User: The surface this minibinder covers is a patch of β-strands and neighboring loops on a bacterial 3-oxoacyl-ACP synthase, possibly just one domain of it.

Target sequence: MTLPKFLLADNSNFPEDIFVLHTEFPRFVINLKDDEIEWFEDLTGEKEEDIATELADLMDKAGAFYDEEIKQYE

Starting binder: RSRLKISIEPEIEEDEENRNYIFYLEIYLTNDEGEETGIRVKFDLPSLAKAVEELDEEEYEELVEKDWKEFEELAEQLKEALQ

Modelled complex:
């Protein structure tokens, strides 16, 4: 089984929050409720610039992933 | 500079009477300040969700074991991806 690029997650301490995990570079978890991001990457040097360039697109893709996932519960 | 420390624990929740199980990963993230958050990723494996009522006990146990092995492989891939 191939690791999905995005994974839907939750945290029982924050049951209204929606988390999406990105499993390839730049690896992160985003809380879609407030757009807060926690990085699994070292944010120094060249990697920081690469991440900033892709960030807006990846946040859109994470949101789109969530939208697709919830369709199966309609 | 700041990097999350990760621990990943694969888990199963099983209701043997109803022949139902859910696999999930508990992911604990610790930041530089020592704050920890637990994120739970749930995987619904389709083979079990559809077939439980049609299986005898031995077939059910074989399916659970097969799905668990596949899930463990996924958990290892995730650990490698997130280290």
């Amino acid at each position: 089984m191939t690791l999905p690029k995005f994974l839907l997650a939750d945290n029982s301490n924050f049951p209204e929050d929606i988390f999406v995990l990105h499993t390839e570079f730049p690896r992160f978890v985003i809380n879609l409720k407030d757009d807060e991001i926690e990085w699994f990457e070292d944010l120094t040097g060249e990697k920081e610039e690469d991440i900033a360039t892709e960030l807006a697109d990846l946040m859109d893709k994470a949101g789109a992933f969530y939208d697709e996932e919830i369709k199966q519960y309609e | 500079r700041s990097r999350l420390k990760i621990s990943i624990e694969p888990e199963i929740e099983e209701d043997e009477e109803n022949r139902n199980y859910i696999f999930y990963l508990e992911i604990y993230l610790t930041n530089d300040e020592g704050e920890e958050t637990g994120i739970r990723v749930k995987f619904d494996l389709p083979s079990l969700a559809k077939a439980v009522e049609e299986l005898d006990e031995e077939e059910y146990e074989e399916l659970v074991e097969k799905d668990w092995k596949e899930f463990e492989e996924l958990a290892e891939q995730l650990k490698e991806a997130l280290q």

How should I read the outcomes?

Model: Every structure here is computed, and every gain, loss or lack of change is an estimate rather than a measurement. Each round mutates the current lead, initially the starting binder, and is compared with it.

User: What happens with lysine in place of Ile39 and isoleucine in place of Leu78?

Model: Ile39 sits on the binder's third strand and Leu78 on its helix. The starting binder has no reliable placement on the target, so none of its residues has known contacts. This variant is predicted to bind worse. It also lacks a clear placement, leaving the cause open.

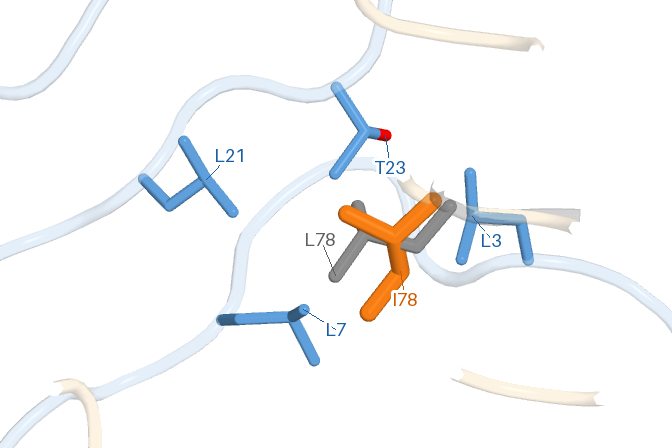
Isoleucine (orange) in place of Leu78 (gray), with the target's Leu3, Leu7, Leu21 and Thr23 (blue). Only one of the repeated predictions is pictured each time, with dashes for its possible hydrogen bonds; only those that persist from model to model count as bonds in the text.

User: And arginine in place of Ile39, isoleucine in place of Phe43 and lysine in place of Leu78?

Model: Phe43 shares the third strand with Ile39. Predicted binding weakens, and the pose stays uncertain. Putting charges at two hydrophobic positions may be costly, but the mutations cannot be separated.

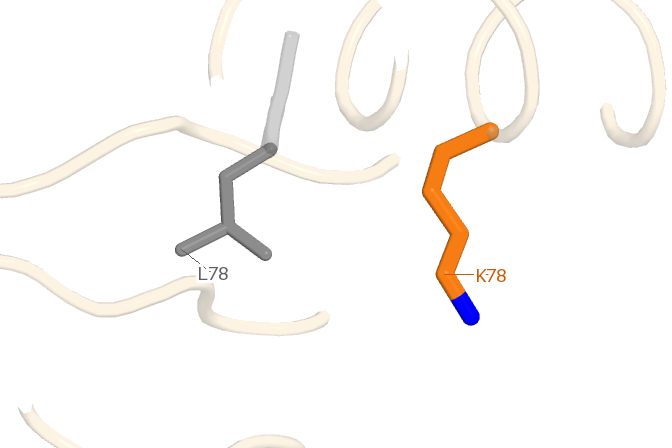
Lysine in place of Leu78, with the old binder laid onto the new pose and no target residue near enough to draw.

User: What about lysine in place of Glu62?

Model: This reverses a charge on the binder's helix. Predicted binding is about the same, with no dependable contacts to interpret, and the mutation is not kept.

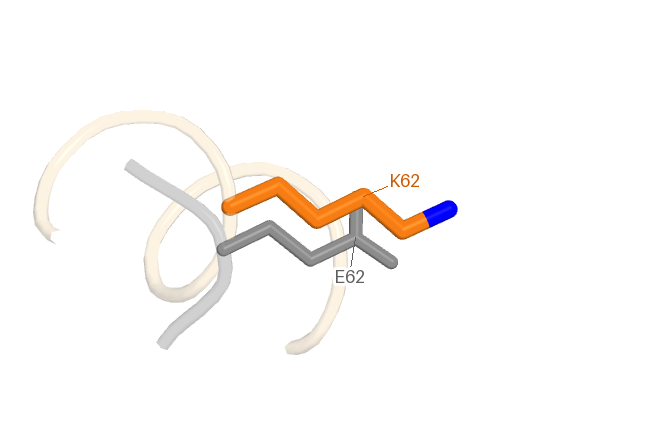
Lysine in place of Glu62, with no target residue close enough to show.

User: Valine in place of Ile39, with aspartate in place of Leu78?

Model: The strand residue shrinks and the helix residue turns acidic. The design is predicted to bind more weakly. Aspartate is a poor substitute wherever leucine is buried, though without a trustworthy pose that explanation is a guess.

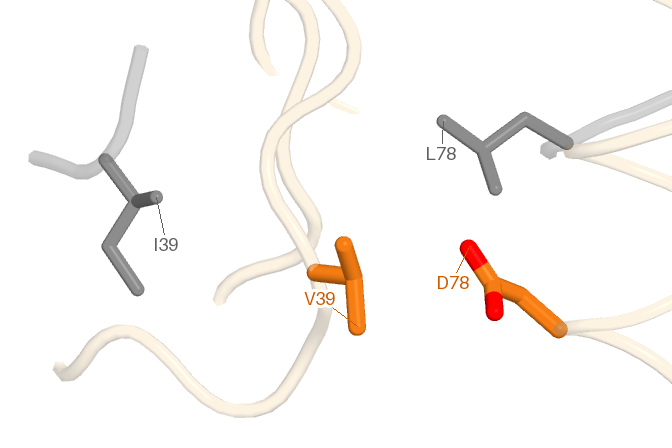
Aspartate in place of Leu78 and valine in place of Ile39, with the old binder overlaid on the new pose and no target residue within drawing range.

User: How do alanine in place of Arg3 and asparagine in place of Ala81 fare?

Model: Arg3 lies in the binder's opening loop and Ala81 near the end of its helix. The prediction hardly moves, and the placement remains unresolved.

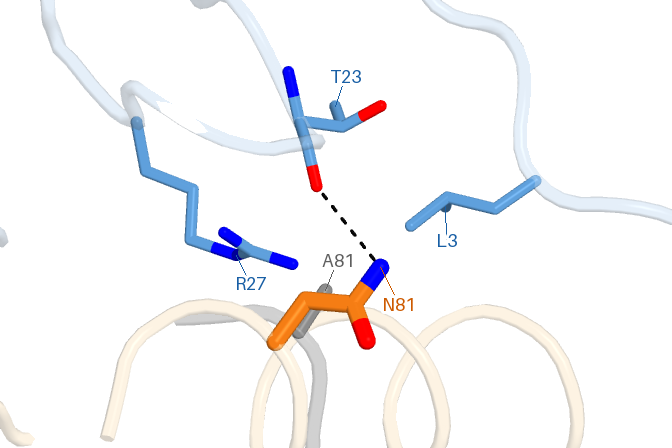
Asparagine in place of Ala81, with the target's Leu3, Thr23 and Arg27.

User: And glutamate in place of Gln83?

Model: Gln83 is the binder's C-terminal residue. Expected binding is essentially unchanged. The glutamate only grazes the target's Arg27, perhaps too lightly for their opposite charges to matter.

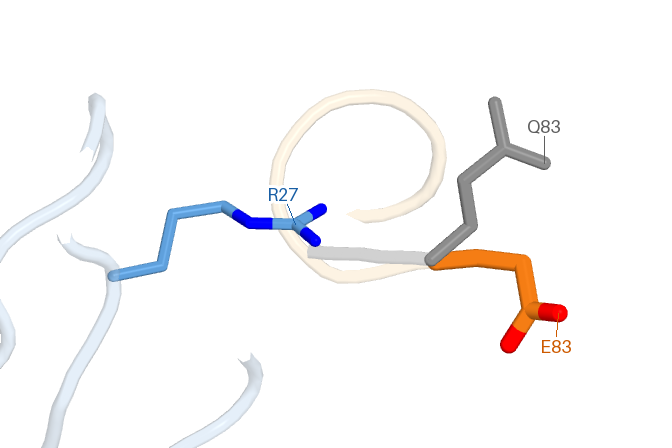
Glutamate in place of Gln83, with the target's Arg27.

User: What about leucine in place of Gln77 and lysine in place of Glu80?

Model: Both replace polar residues on the helix. The modelled interface comes out about even, so neither is kept. Leu77 rests against the target's Met1 and Leu3, while Lys80 finds no lasting partner. That hydrophobic contact apparently brings no net benefit.

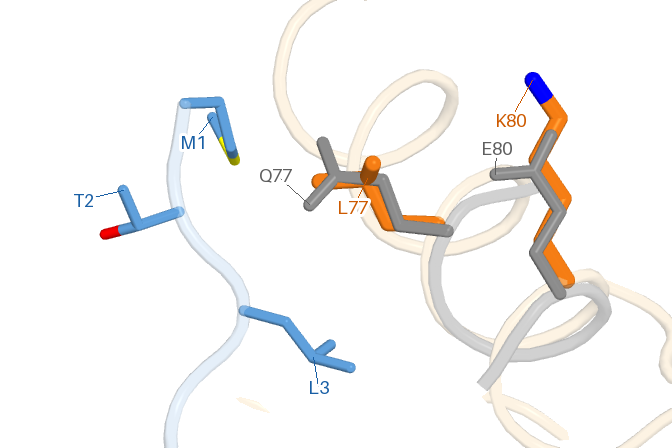
Leucine in place of Gln77 and lysine in place of Glu80, with the target's Met1, Thr2 and Leu3.

User: Alanine in place of Thr37?

Model: This removes a hydroxyl and a branch from the third strand. It makes little difference to predicted binding, and no clear pose emerges.

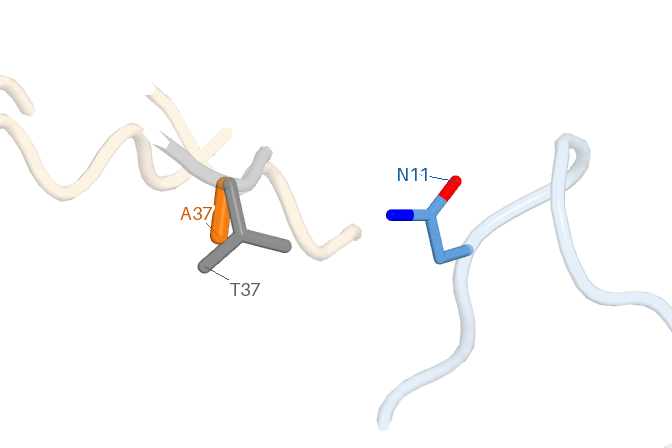
Alanine in place of Thr37, with the target's Asn11.

User: What of lysine in place of Arg1, glycine in place of Ile39 and phenylalanine in place of Leu78?

Model: These alter the binder's N-terminus, third strand and helix. The combination is predicted to bind worse. Glycine can destabilize a strand and phenylalanine needs more room than leucine, but there are no reliable contacts to test either idea.

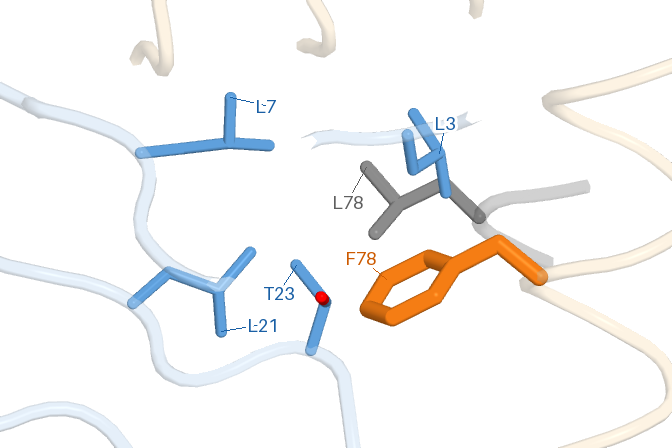
Phenylalanine in place of Leu78, with the target's Leu3, Leu7, Leu21 and Thr23.

User: And glutamine in place of Ala81?

Model: A small helix residue becomes longer and polar. Predicted binding stays level, as in the round with asparagine here, and the pose is still uncertain.

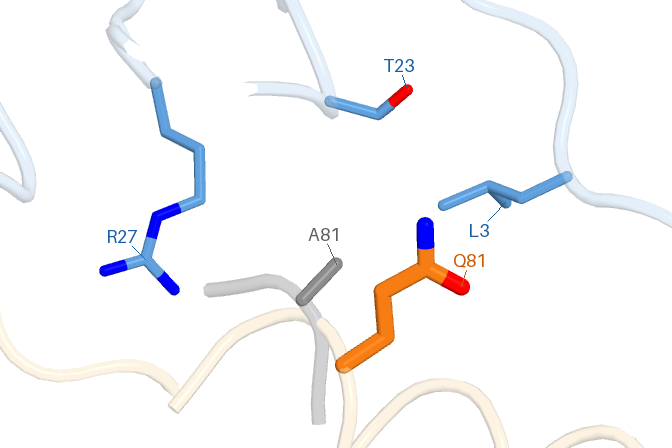
Glutamine in place of Ala81, with the target's Leu3, Thr23 and Arg27.

User: What does leucine in place of Ile6 do?

Model: It reshapes a hydrophobic side chain on the binder's first strand. Computed binding is much the same, again without a settled pose. The starting binder remains the current lead.

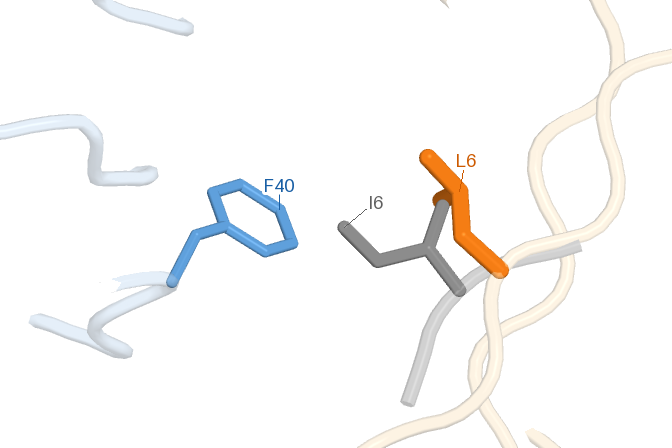
Leucine in place of Ile6, with the target's Phe40.

User: How about leucine in place of Ile27 and tyrosine in place of Lys42?

Model: Ile27 is on the binder's second strand and Lys42 on its third, neither with assignable contacts. The modelled interface improves, and this design becomes the current lead.

Tyr42 forms a backbone-to-backbone hydrogen bond with the target's Leu8, and both hydrogen-bonds to and lies against the target's Asp10. This suggests that the binder's third strand pairs with a target strand, an arrangement that suits tyrosine's preference for β-structure. Leu27 has no consistent target contact but could act through the binder's core, so neither mutation gets sole credit.

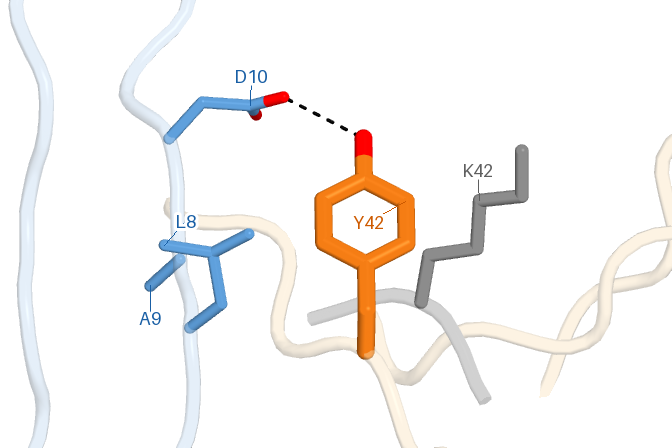
Tyrosine in place of Lys42, with the target's Leu8, Ala9 and Asp10.

User: What follows from alanine in place of Arg40, asparagine in place of Glu70 and tyrosine in place of Leu74?

Model: Arg40, on the third strand, pairs its backbone with the target's Asp10. Glu70 and Leu74, on the helix, both touch the target's Met1. The modelled interface deteriorates, and the current lead stands. The binder loses its defined placement, possibly because strand and helix contacts are disturbed together.

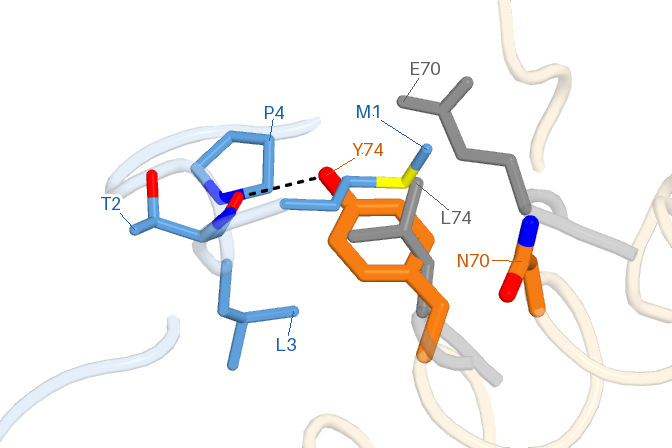
Tyrosine in place of Leu74 and asparagine in place of Glu70, with the target's Met1, Thr2, Leu3 and Pro4.

User: And leucine in place of Ile39?

Model: In the current lead, Ile39 leans on the target's Asn11. The variant is predicted to bind more tightly, and the mutation is carried forward.

Leu39 keeps that contact and also reaches the target's Phe19. Leucine branches farther from the backbone, which may help it meet the aromatic ring. Elsewhere, the binder's Arg3 gains a backbone pairing with the target's Phe40 and contact with the target's Glu41. The binder's Leu82 trades packing against the target's Arg27 for a backbone hydrogen bond to it, while the binder's Thr37 loses its hydrogen bond to Asn11.

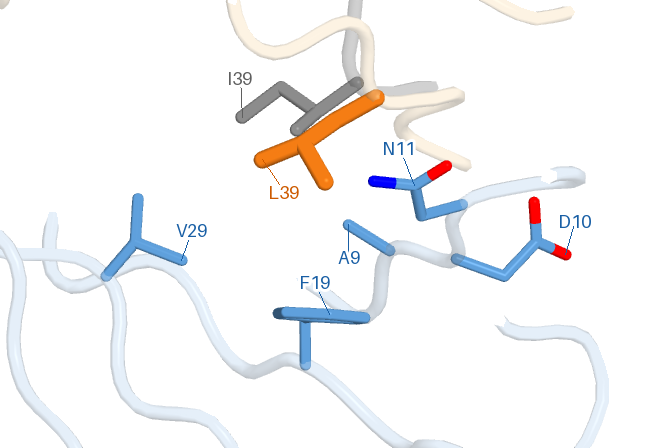
Leucine in place of Ile39, with the target's Ala9, Asp10, Asn11, Phe19 and Val29.

User: What about valine in place of Gly38, alanine in place of Leu39 and proline in place of Leu45?

Model: On the third strand, Gly38 only brushes the target's Asp10 and Asn11, and Leu39 contacts its Asn11 and Phe19. Leu45, in a binder loop, touches the target's Met1. The design is predicted to bind better, so all three mutations enter the current lead.

Val38 makes a backbone hydrogen bond to the target's Asn11, Ala39 nestles against its Ala9, Asp10 and Phe19, and Pro45 has no persistent partner. The binder's Leu4 gains contact with the target's Val29. The binder's Arg3 swaps its backbone pairing with the target's Phe40 for another hydrogen bond to that backbone, and nears the target's like-charged Arg27. The binder's Val41 loses contact with the target's Leu21, and Tyr42 its pairing with the target's Leu8.

Valine may stiffen the strand while alanine lets it sit closer, outweighing those losses, but no mutation is isolated.

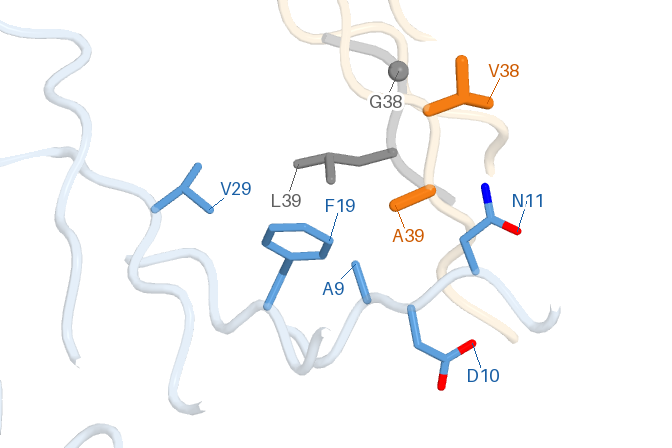
Alanine in place of Leu39 and valine in place of Gly38, with the target's Ala9, Asp10, Asn11, Phe19 and Val29.

User: How do tyrosine in place of Ile6 and alanine in place of Phe43 fare?

Model: Ile6 sits against the target's Phe40, and Phe43 against its Leu7. This design is predicted to bind far more weakly and is set aside.

Tyr6 still meets Phe40, but Ala43 makes no stable target contact, and the binder's Ala39 loses the target's Ala9 and Asp10. New contacts from the binder's Leu4 to the target's Trp39, and from the binder's Leu82 backbone to the target's Arg27, do not compensate. Removing the ring that covers Leu7 is a plausible cause, although the bulkier tyrosine may contribute.

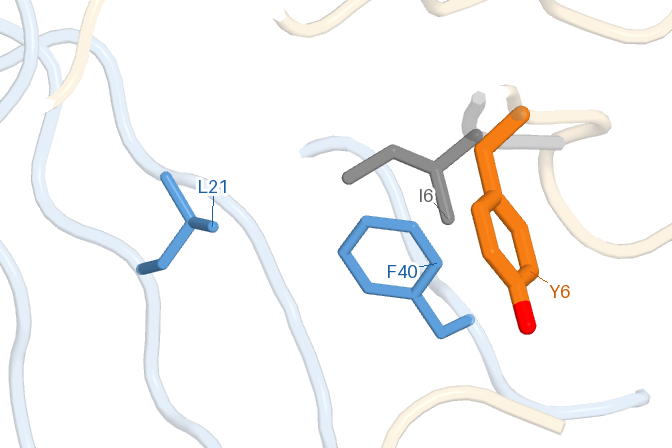
Tyrosine in place of Ile6, with the target's Leu21 and Phe40.

User: And asparagine in place of Arg40?

Model: Arg40 shares a backbone hydrogen bond with the target's Asp10. The modelled interface holds steady, and the current lead keeps its arginine. Asn40 makes the same bond, which suggests that the backbone does most of the work here.

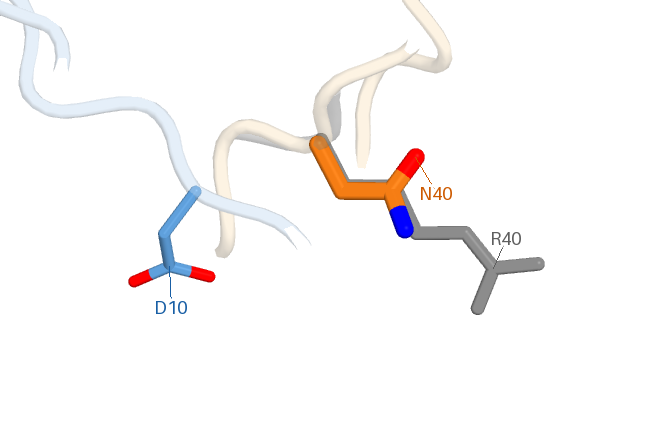
Asparagine in place of Arg40, with the target's Asp10.

User: Which design comes out best overall?

Model: The one carrying Leu27, Val38, Ala39, Tyr42 and Pro45. It is predicted to bind far better than the starting binder, with a confidently modelled interface.

Final binder: RSRLKISIEPEIEEDEENRNYIFYLELYLTNDEGEETVARVYFDPPSLAKAVEELDEEEYEELVEKDWKEFEELAEQLKEALQ

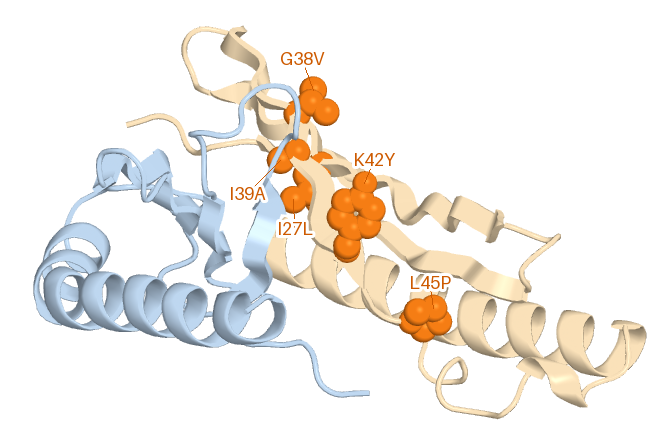
The whole final complex, with the target pale blue, the binder pale orange and the side chains that differ from the start as orange spheres.

User: What does this target want from a binder?

Model: The predictions favor a binder strand running along the target's Leu7 to Asn11. The binder's Val38 and Arg40 supply backbone hydrogen bonds, and position 40 also accepts asparagine. Position 39 suits a nonpolar side chain that meets the target's Phe19: leucine, or alanine alongside Val38 and Pro45. The binder's Val41 and Phe43 cover the target's Leu7. Leu27 and Tyr42 help as a pair, with Leu27 ultimately touching the target's Leu21.

They also favor hydrophobic contacts around that strand. The binder's Leu4, Ile6, Leu29 and Leu82 gather around the target's Phe40. On the helix, Leu74 covers the target's Met1 and Leu3, and Leu78 its Leu3, Leu7 and Thr23. Polar links complete the interface, including a salt bridge from the binder's Arg1 to the target's Glu48 and hydrogen bonds from the binder's C-terminal backbone to the target's Arg27.

The predictions disfavor shrinking the binder's Phe43 while enlarging Ile6, and combining Ala40, Asn70 and Tyr74. Every round replacing Leu78 also fares worse, though each changes Ile39 too. The cautious choice is to keep Phe43 and the helix leucines, and to avoid charge or glycine at position 39.